Refining a nanobody against a cupin domain-containing protein

The target is a cupin domain-containing protein from Alcaligenes xylosoxydans xylosoxydans, possibly one domain of a longer chain. Cupins are named for their barrel-shaped fold of beta strands. The binder is a nanobody of 124 residues. Every structure and every binding outcome described here is computed, not measured in a laboratory.

Target sequence: MHGWSRIELAPLLKRRVFSSTQPAETRERVSEALKEHRLTWKGGRVDAELNRARFGALSVCTLRYGAEVHIEPDRLQDFMLVQVPLRGRARIECGTDCVDAHPDCAAVIAPNRALKLHWEAGCEQLLLKIPRGKLEAIGHRIFGDAAARPPGLQPRATPG

Starting design: QVQLVESGGGSVQAGGSLRLSCAASGSISSIKTMAWFRQAPGKGREGVAVIFEIKIYADAVKGRFTISQDNAKNTLYLQMNSLKPEDTAMYYCAAQNRDIVIFGGSSSERFDYWGQGTQVTVSS

Folding the sequences together gives this model.
């Protein structure tokens, strides 16, 4: 199985934004840190944790809820979203497109898309929120900090 | 529809370099994502590199391979440096118009258009 280990994420895991066993607090804190969203709790024990590092306009996060959740975030306008399951499985719906994601894979979603996310209990994700216009500059900073490096990402060359 | 034609394969010794090309033609304005896959004998197809709004590489080729494209020529490239015998495979160009890009396991099932492949052989 290929993916990020918790050793590679150790500096990010020291950047705790919050942890909570309370559904309402969790929803509010995730909205403040990432994006306004509709959150539906489907079952299991709430054991939420969000860690975040910012590198200019790039946000790199790990997030778990503990419980099974369905998430409908507000659209990420001019941001690309990369989701890498670190543990557990998730389903991503975007328009008529639908995919099951697990730790073997990264999912990349273009900006300004309506999403429905379904995370099984115990699912934990690495999330990158990347502004479209900042990819090259952010890529150079990311490659210089191996501890926060997402798998295999490089800035796309801008066409002339 | 969409046609993809690969070229640039061949035989090289370990440590050598090759550059693969993929020319895209037909109804290409709907394509959102292009990628390179490879398949060694007796194995399944595996993703090598994908280009969307960012470039994503398999761990085995990271730092050695570079994906790029020339939109004016509708051509996708794979620059392969420091080649190893393990890189021996048939290399395929692929394209999709889906909103979610998956890289890793089962990603090949999401690509709708495929080239015929070009063979890369790396000898010890």
């Amino acid at each position: 199985m290929h993916g990020w280990s918790r050793i590679e994420l150790a500096p990010l895991l020291k950047r705790r934004v919050f942890s909570s066993t309370q559904p309402a607090e969790t929803r509010e804190r995730v909205s403040e840190a990432l994006k306004e969203h509709r959150l539906t709790w489907k079952g299991g024990r709430v054991d939420a944790e969000l860690n975040r590092a910012r590198f200019g306009a790039l946000s790199v996060c790990t997030l778990r809820y503990g419980a099974e959740v369905h998430i409908e975030p507000d659209r990420l306008q001019d941001f690309m979203l990369v989701q890498v399951p670190l543990r557990g499985r998730a389903r991503i719906e975007c328009g008529t497109d639908c995919v099951d994601a697990h730790p073997d894979c990264a999912a990349v979603i273009a900006p300004n898309r309506a999403l429905k996310l379904h995370w099984e209990a115990g699912c934990e994700q690495l999330l990158l929120k990347i502004p479209r216009g900042k990819l090259e500059a952010i890529g150079h900073r990311i490659f210089g900090d191996a501890a926060a490096r997402p798998p295999g990402l490089q800035p796309r060359a801008t066409p002339g | 529809q969409v046609q993809l034609v690969e070229s640039g394969g061949g035989s090289v010794q370990a440590g050598g370099s090759l550059r693969l090309s993929c020319a895209a033609s037909g109804s290409i304005s709907s394509i959102k994502t292009m990628a390179w896959f490879r398949q060694a004998p007796g194995k399944g197809r595996e993703g090598v590199a994908v280009i969307f709004e960012i470039k994503i590489y398999a761990d085995a080729v990271k730092g050695r391979f570079t994906i790029s494209q020339d939109n004016a020529k509708n051509t996708l490239y794979l620059q392969m440096n420091s080649l190893k015998p393990e890189d021996t495979a048939m290399y395929y160009c692929a394209a999709q118009n889906r909103d979610i890009v998956i890289f890793g396991g089962s990603s090949s099932e999401r690509f709708d258009y495929w080239g015929q492949g070009t063979q890369v052989t790396v000898s010890s």

Residues are numbered sequentially along each chain, not by an antibody scheme. The starting design uses its second and third binding loops (CDR2 and CDR3). In CDR2, Phe52 lies against target Val108 and Ala110, while Ile54 meets target Met80, Val108, Leu135 and Leu153. In CDR3, Ile100 sits among target Ile92, Cys94, Val99 and Ile109. Val101 and Phe103 pair through their backbones with target Val108 and Ala106. Two salt bridges flank this strip: Asp99 with target Arg113, and Arg110 with target Asp97. Each step below is compared with the incumbent, the best design so far.

The first step combines I51E, R98K, V101Y and R110Y. Ile51 packs against target Arg156, Arg98 lightly touches target Asp97, and Val101 and Arg110 make the contacts just described. The result is a poorer predicted binder, so the incumbent stays. Glu51 loses steady contact, while Lys98 and Tyr101 pack on target Asp97 and Val108. Tyr110 keeps target Val99 and its side chain hydrogen-bonds to the backbone of target Asp100, but a neutral tyrosine cannot replace the salt bridge to target Asp97. That loss may contribute, though four substitutions arrive together.

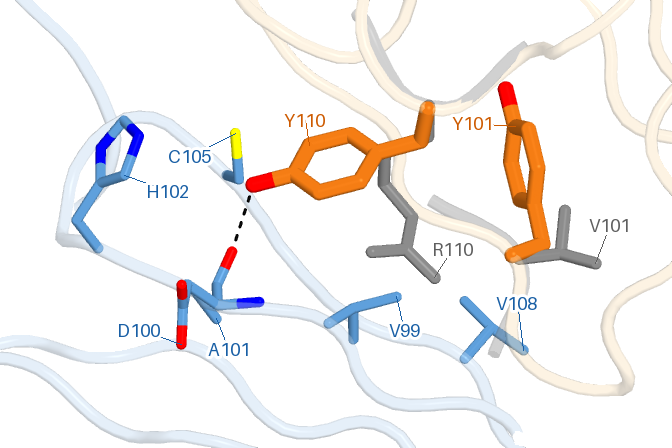
R110Y and V101Y near target Val99, Asp100 and Val108, with the old side chains gray, the new ones orange and the target's residues blue; the old binder is laid onto the new pose. The close-ups each come from a single predicted structure, whose polar contacts are dashed; the text counts only contacts that most of the models share.

The next step joins I28T and F103L. Ile28 has no steady target contact, and Phe103 holds target Ala106 through its backbone. This variant is a better predicted binder and becomes the incumbent. Leu103 keeps the backbone pairing and packs on target Val108, Phe143 and Ala146. Leucine's compact, nonpolar side chain plausibly suits these neighbors, although I28T is not tested separately. Ile54 and Ile56 also reach target Phe143, but they did so in the previous, poorer variant too, so that gain explains little.

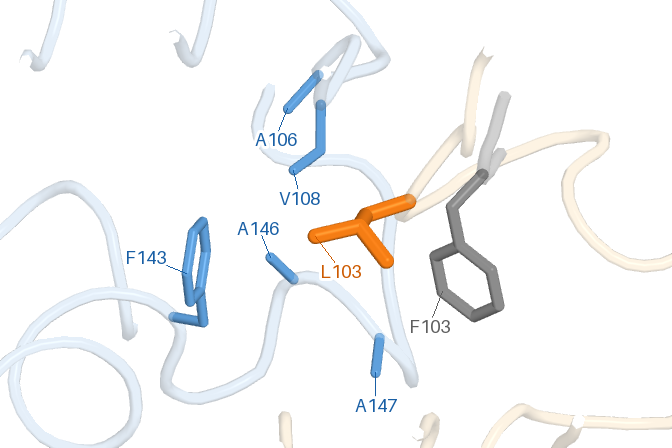
F103L beside target Ala106, Val108, Phe143 and Ala146.

L103F and G104V come next. The first restores the starting residue at 103; the second replaces a glycine whose backbone pairs with that of target Ala146. The predicted effect is strongly negative, and the incumbent stands. The model no longer settles on a trustworthy arrangement, so there are no new contacts to read. Valine's added bulk at 104 may be a problem, but the pair does not separate the two effects.

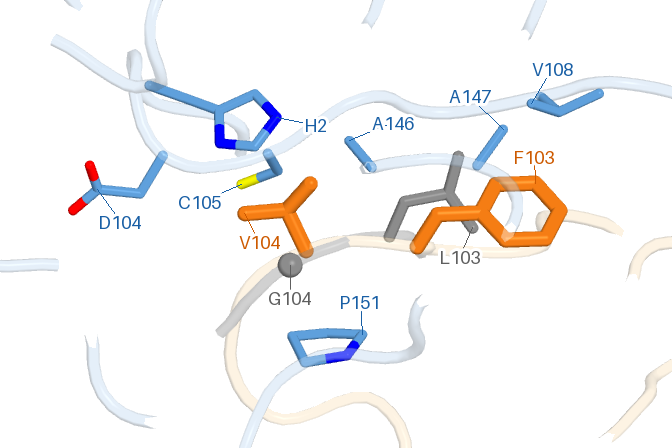
L103F and G104V, with target Asp104, Val108, Ala146 and Ala147 among the residues drawn.

The following step makes E53G, A58T, G105R and F111Y. Glu53 packs on target Met80, Ala110 and Pro111. Ala58 and Gly105 make only light contacts, the latter with target Asp104, Cys105 and Arg149, and Phe111 has none that is steady. The set ranks higher in the predictions and is carried forward whole. Arg105 now pairs with target Asp104 through both backbone and salt bridge; Gly53 and Thr58 touch the target lightly, and Tyr111 not steadily. Phe52 gains target Ile109, and Ile54 gains target Ile130. One possible benefit is removing Glu53's charge from beside nonpolar target residues, but no single substitution can claim the credit.

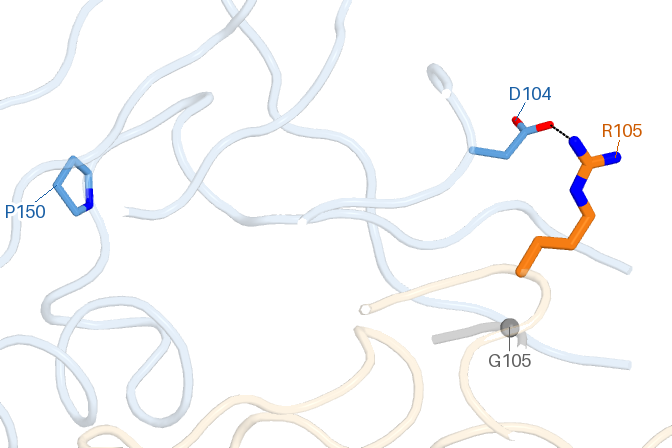
G105R beside target Asp104 and Pro150.

T33A and I102V are tried together. Thr33 has no steady target contact, whereas Ile102 packs on target Val99, Cys105 and Ala107. The pair is predicted to be roughly neutral, and the incumbent is kept. Val102 retains only the packing on target Val99. Valine is shorter but still nonpolar, which may be why the reduced contact costs so little.

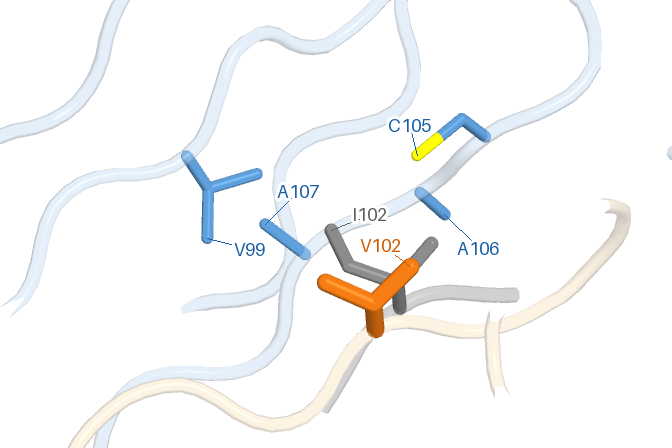
I102V near target Val99, Cys105, Ala106 and Ala107.

Next come F52V, Y57F, L103Y and R110S. Phe52 packs on target Met80, Val108, Ile109 and Ala110; Tyr57 lightly touches target Trp4; Leu103 packs on target Trp4 and Val108 and pairs with Ala106; Arg110 bridges to target Asp97. The variant is a far poorer predicted binder and is set aside. No reliable pose emerges. Serine cannot supply the positive charge that faces target Asp97, a plausible part of the loss, but the four effects remain entangled.

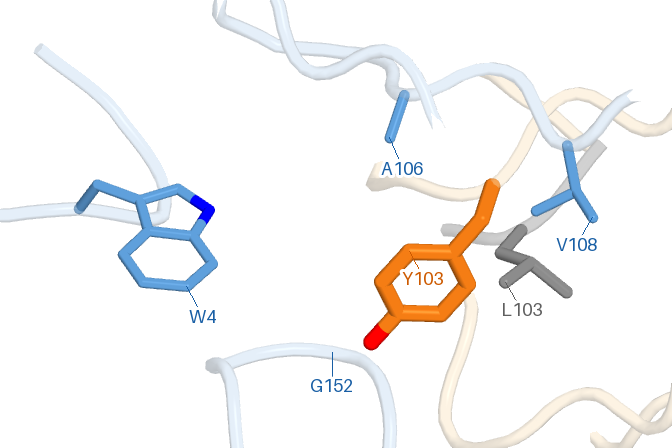
L103Y near target Trp4, Ala106, Val108 and Gly152.

The step after that places glycine at two charged positions, D99G and R105G. Asp99 forms a salt bridge with target Arg113, packs on target Cys94, and makes a backbone hydrogen bond to target Asp97. Arg105 holds target Asp104 by salt bridge and backbone pairing. The double variant ranks lower in the predictions, leaving the incumbent in place. Both glycines make only light contacts, though Arg98 gains a salt bridge to target Asp97. Glycine has no side chain with which to replace either lost interaction, which may explain the decline.

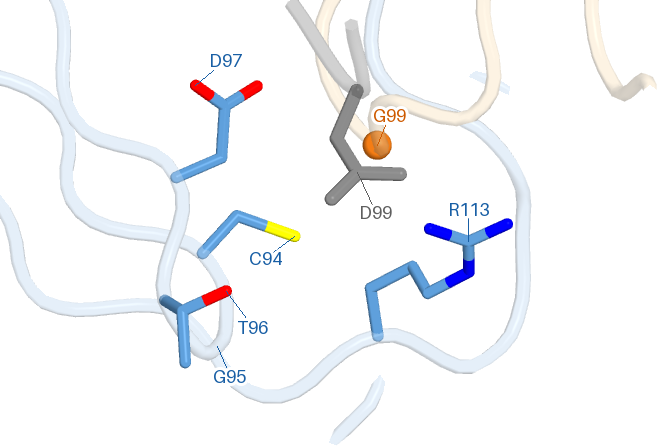
D99G near target Cys94, Asp97 and Arg113.

T58V, I100D, R105P and S107R form the next set. Thr58 lightly touches target Gly3 and Trp4, and Ser107 has no steady contact. Ile100 packs among target Ile92, Cys94, Asp97, Val99 and Ala107, while Arg105 holds target Asp104. Together the substitutions are predicted to be very harmful, and none is retained. The model gives no dependable placement. Asp100 would put a negative charge among mostly nonpolar residues and near the like charge of target Asp97, a likely but unisolated cause.

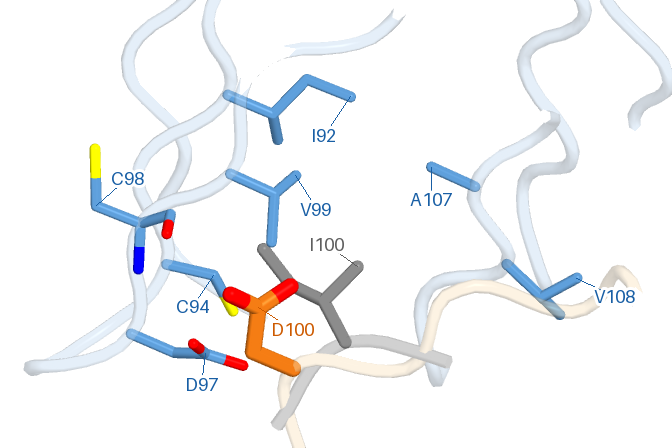
I100D laid onto the earlier design's pose, near target Ile92, Cys94, Asp97 and Val99.

Another set joins I100V, L103R, G104S and R110S. Ile100 and Arg110 have the roles already described, Leu103 packs on target Trp4 and Val108, and Gly104 makes light contact with target Trp4 and Asp104. This variant, too, falls far below the incumbent in predicted binding and is dropped. Again there is no reliable pose. Arg103 would bring a charge to a place where leucine makes nonpolar contacts, one possible reason among several.

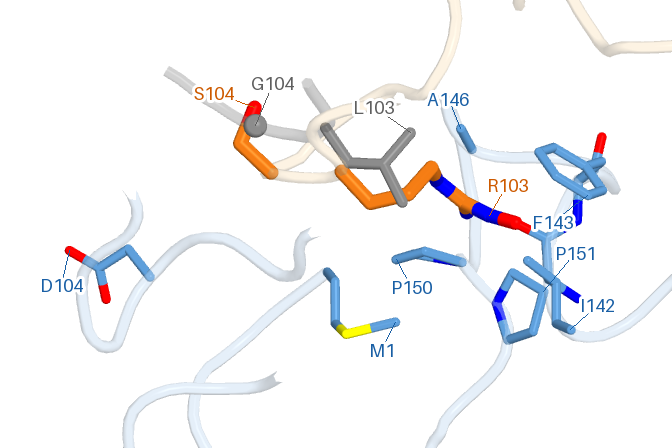
L103R and G104S near target Asp104, Phe143, Ala146 and Pro150.

T33A returns, now with R105S. Thr33 still lacks steady contact, and Arg105 still grips target Asp104 through side chain and backbone. The pair is a better predicted binder and becomes the incumbent. Ser105 gives up the salt bridge but keeps the backbone pairing. Nearby, Asp99 now pairs through its backbone with target Ala110, and Arg98 packs on target Asp97. Since T33A was close to neutral beside I102V, R105S may matter more here. The contacts do not fully explain the gain, but they suggest that the salt bridge at 105 is dispensable.

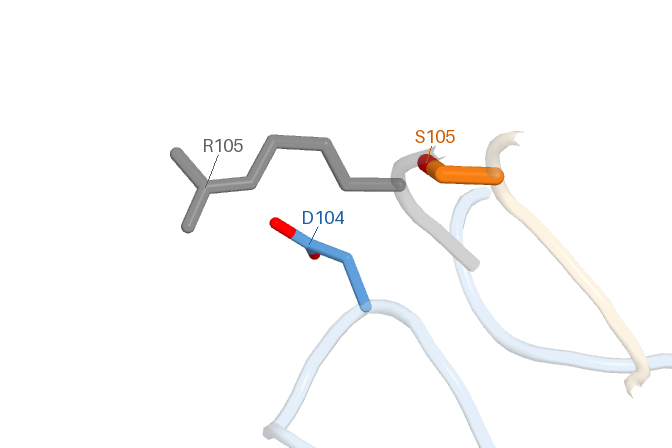
R105S beside target Asp104.

F52I, I54Y, R98K and R110Y follow. Phe52 packs on target Met80, Val108 and Ala110; Ile54 on target Met80, Ile130 and Leu135; Arg98 on target Asp97. Arg110 bridges to target Asp97 and packs on target Val99. The predicted effect is severely negative, so the incumbent remains. The binder takes a different pose: Ile52 packs on target Leu135, and Tyr54 on target Gly133, Leu135 and Glu136. Lys98 keeps target Asp97, while Tyr110 hydrogen-bonds to target His102 and the backbone of Asp100. Tyrosine's greater size and polarity may suit position 54 poorly, but the step cannot isolate this.

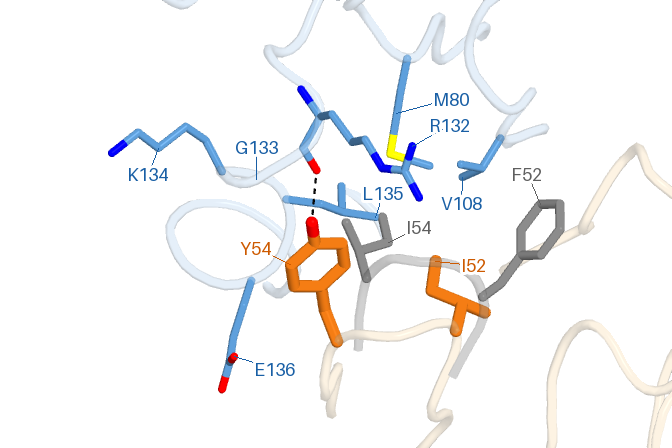
I54Y and F52I near target Met80, Val108, Gly133, Leu135 and Glu136.

G53D and D59N are next. Gly53 lightly touches target Met80 and Leu135, and Asp59 lightly touches target Gly152. The pair ranks below the incumbent in the predictions and is not kept. Asp53 packs on target Met80, whereas Asn59 has no steady contact. More contact at 53 therefore does not bring a better prediction, perhaps because a charged group is poorly matched to nonpolar methionine.

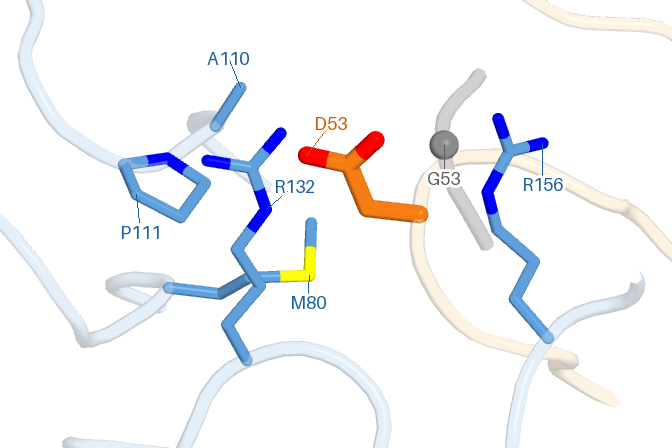
G53D near target Met80, Ala110, Pro111 and Arg156.

The next four are I54M, K55P, I56F and R110N. Ile54 packs on target Met80, Ile130 and Leu135; Lys55 and Ile56 lie lightly against target Leu153 and its neighbors; Arg110 bridges to target Asp97. The combination is a poorer predicted binder, and the incumbent holds. Met54 shifts to target Leu135, Gly139 and Phe143, Pro55 packs on target Ala147, and Phe56 on target Val108. Asn110 only grazes target Val99. Being neutral, it cannot form the former salt bridge, which may account for part of the loss.

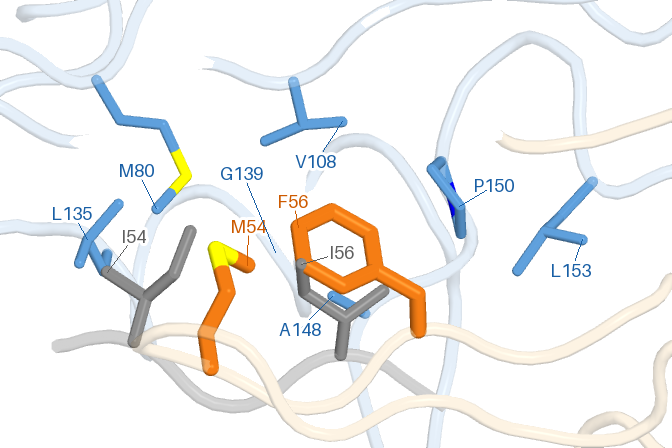
I54M and I56F near target Met80, Val108, Leu135 and Gly139.

D59E and D99N test two acidic positions. Asp59 lightly touches target Gly152. Asp99 pairs with the backbone of target Ala110 and forms a salt bridge with target Arg113. The change is predicted to be nearly neutral, so the incumbent is retained. Glu59 gains backbone pairing with target Gly144. Asn99 keeps the pairing with target Ala110 and hydrogen-bonds to target Arg113. Asparagine is close to aspartate in size and still polar, so it may replace the charged contact adequately.

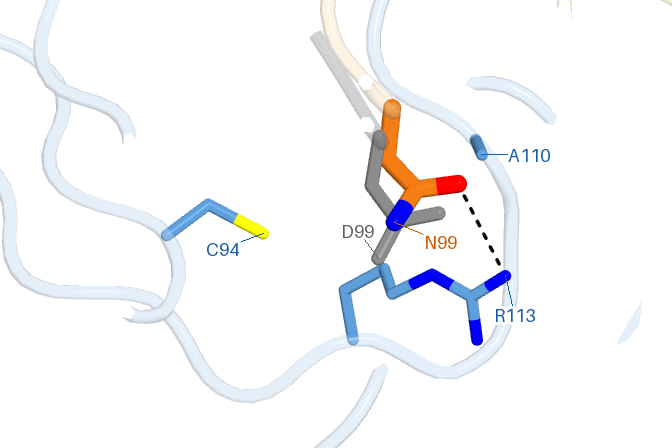
D99N near target Cys94, Ala110 and Arg113.

F52L and Y57I come together. Phe52 packs on target Met80, Val108 and Ala110, while Tyr57 lightly touches target Pro151 and Gly152. The result is a far poorer predicted binder, and neither is adopted. Leu52 keeps target Met80 and Val108 but loses Ala110; Ile57 packs on target His140. Asp99 also loses its pairing with target Ala110. Leucine is smaller than phenylalanine and lacks its ring, which may leave this nonpolar patch less well covered.

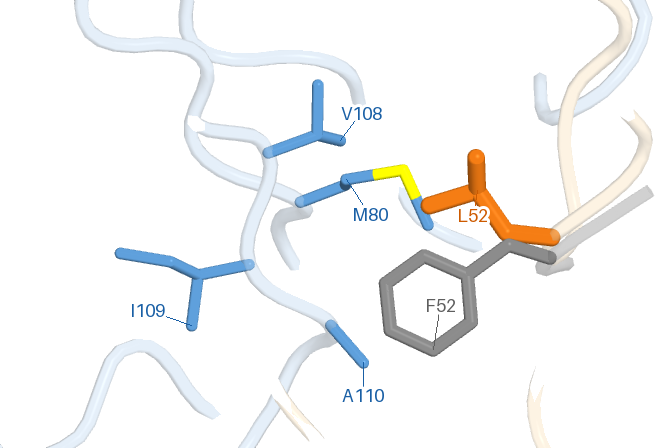
F52L near target Met80, Val108, Ile109 and Ala110.

The following step contains F52Y, I56L, D99L and I102T. Phe52, Asp99 and Ile102 hold their established contacts, and Ile56 lightly touches target Val108, Gly152 and Leu153. Predicted binding drops sharply, and the incumbent stays. Tyr52 packs only on target Val108, and Leu56 remains lightly placed. Thr102 keeps target Val99, Cys105 and Ala107. Leu99 moves to target Cys94 and Asp97; its nonpolar side chain cannot form a polar link to target Arg113, one plausible cost.

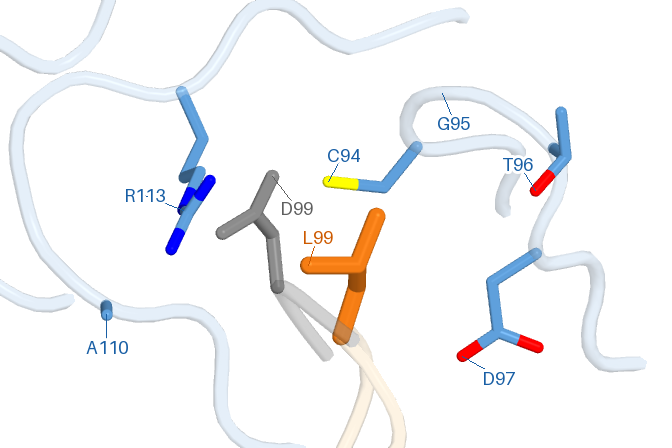
D99L near target Cys94, Asp97, Ala110 and Arg113.

Y57V, R98K, D99S and L103Y are then combined. Tyr57 has light contacts only, Arg98 packs on target Asp97, Asp99 holds target Ala110 and Arg113, and Leu103 packs on target Val108 while pairing with Ala106. The set is predicted to be very harmful and is rejected. Val57 has no steady contact, and Lys98 and Ser99 make only light ones. Tyr103 keeps its backbone pairing but packs on target Trp4 instead of Val108. Serine is shorter than aspartate, which may explain the lost hold on target Arg113.

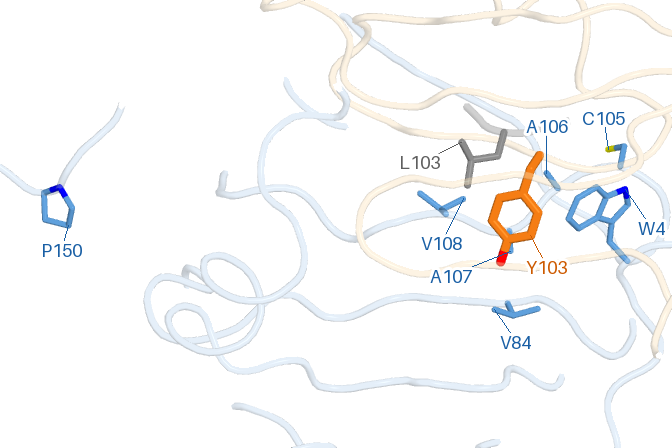
L103Y near target Trp4, Ala106, Val108 and Pro150.

F52L reappears, this time with R110Y. Phe52 covers target Met80, Val108 and Ala110, and Arg110 bridges to target Asp97 while packing on target Val99. The pair ranks far lower in the predictions, and the incumbent is unchanged. Leu52 packs only on target Val108, and Tyr110 only on target Val99. Ile54 loses target Met80, and Asp99 shifts close to the like charge of target Asp97. Losing the positive charge at 110 is a plausible contributor, but F52L accompanies it.

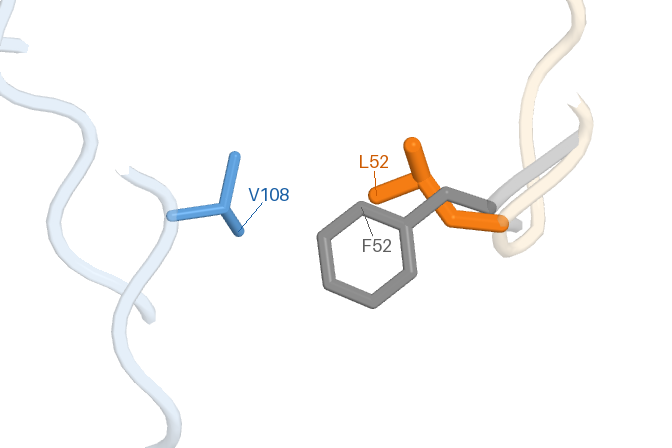
F52L near target Val108, with the old binder laid onto the new pose.

The overall best is therefore the design that took up T33A and R105S. It differs from the start by I28T, T33A, E53G, A58T, F103L, G105S and F111Y, and is a far better predicted binder.

Final design: QVQLVESGGGSVQAGGSLRLSCAASGSTSSIKAMAWFRQAPGKGREGVAVIFGIKIYTDAVKGRFTISQDNAKNTLYLQMNSLKPEDTAMYYCAAQNRDIVILGSSSSERYDYWGQGTQVTVSS

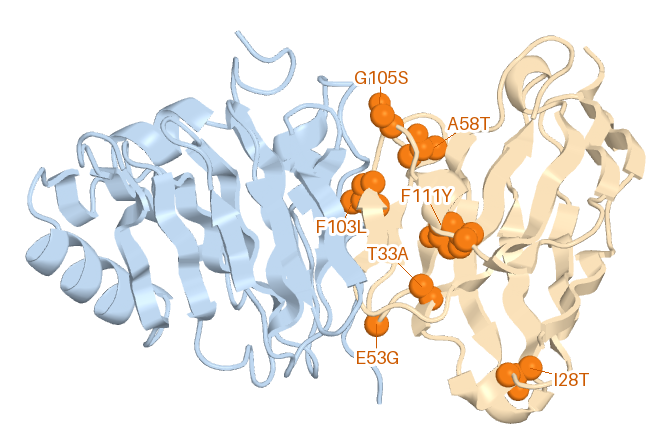
The whole final complex, with the target pale blue, the binder pale orange and the side chains that differ from the start shown as orange spheres.

For this target, the predictions favor a nonpolar center framed by polar anchors. Phenylalanine at 52 covers target Met80, Val108 and Ala110; valine, isoleucine, leucine and tyrosine there all belong to much poorer sets, though never alone. Isoleucine suits 54 and 100, and leucine suits 103. Position 102 appears to tolerate valine.

Arginine at 110 answers target Asp97, and every set that replaces it ranks lower. At 99, aspartate or asparagine can engage target Arg113, while sets with glycine, serine or leucine fare worse. Residues 99, 101, 103 and 105 also pair with the target's backbone from Asp104 to Ala110. Serine at 105 maintains this without a salt bridge.

The predictions advise against an acidic side chain at 53, a charge at 100 or 103, and replacing glycine at 104. Most of these warnings come from combined substitutions, so they are leads for single-residue tests, not settled rules.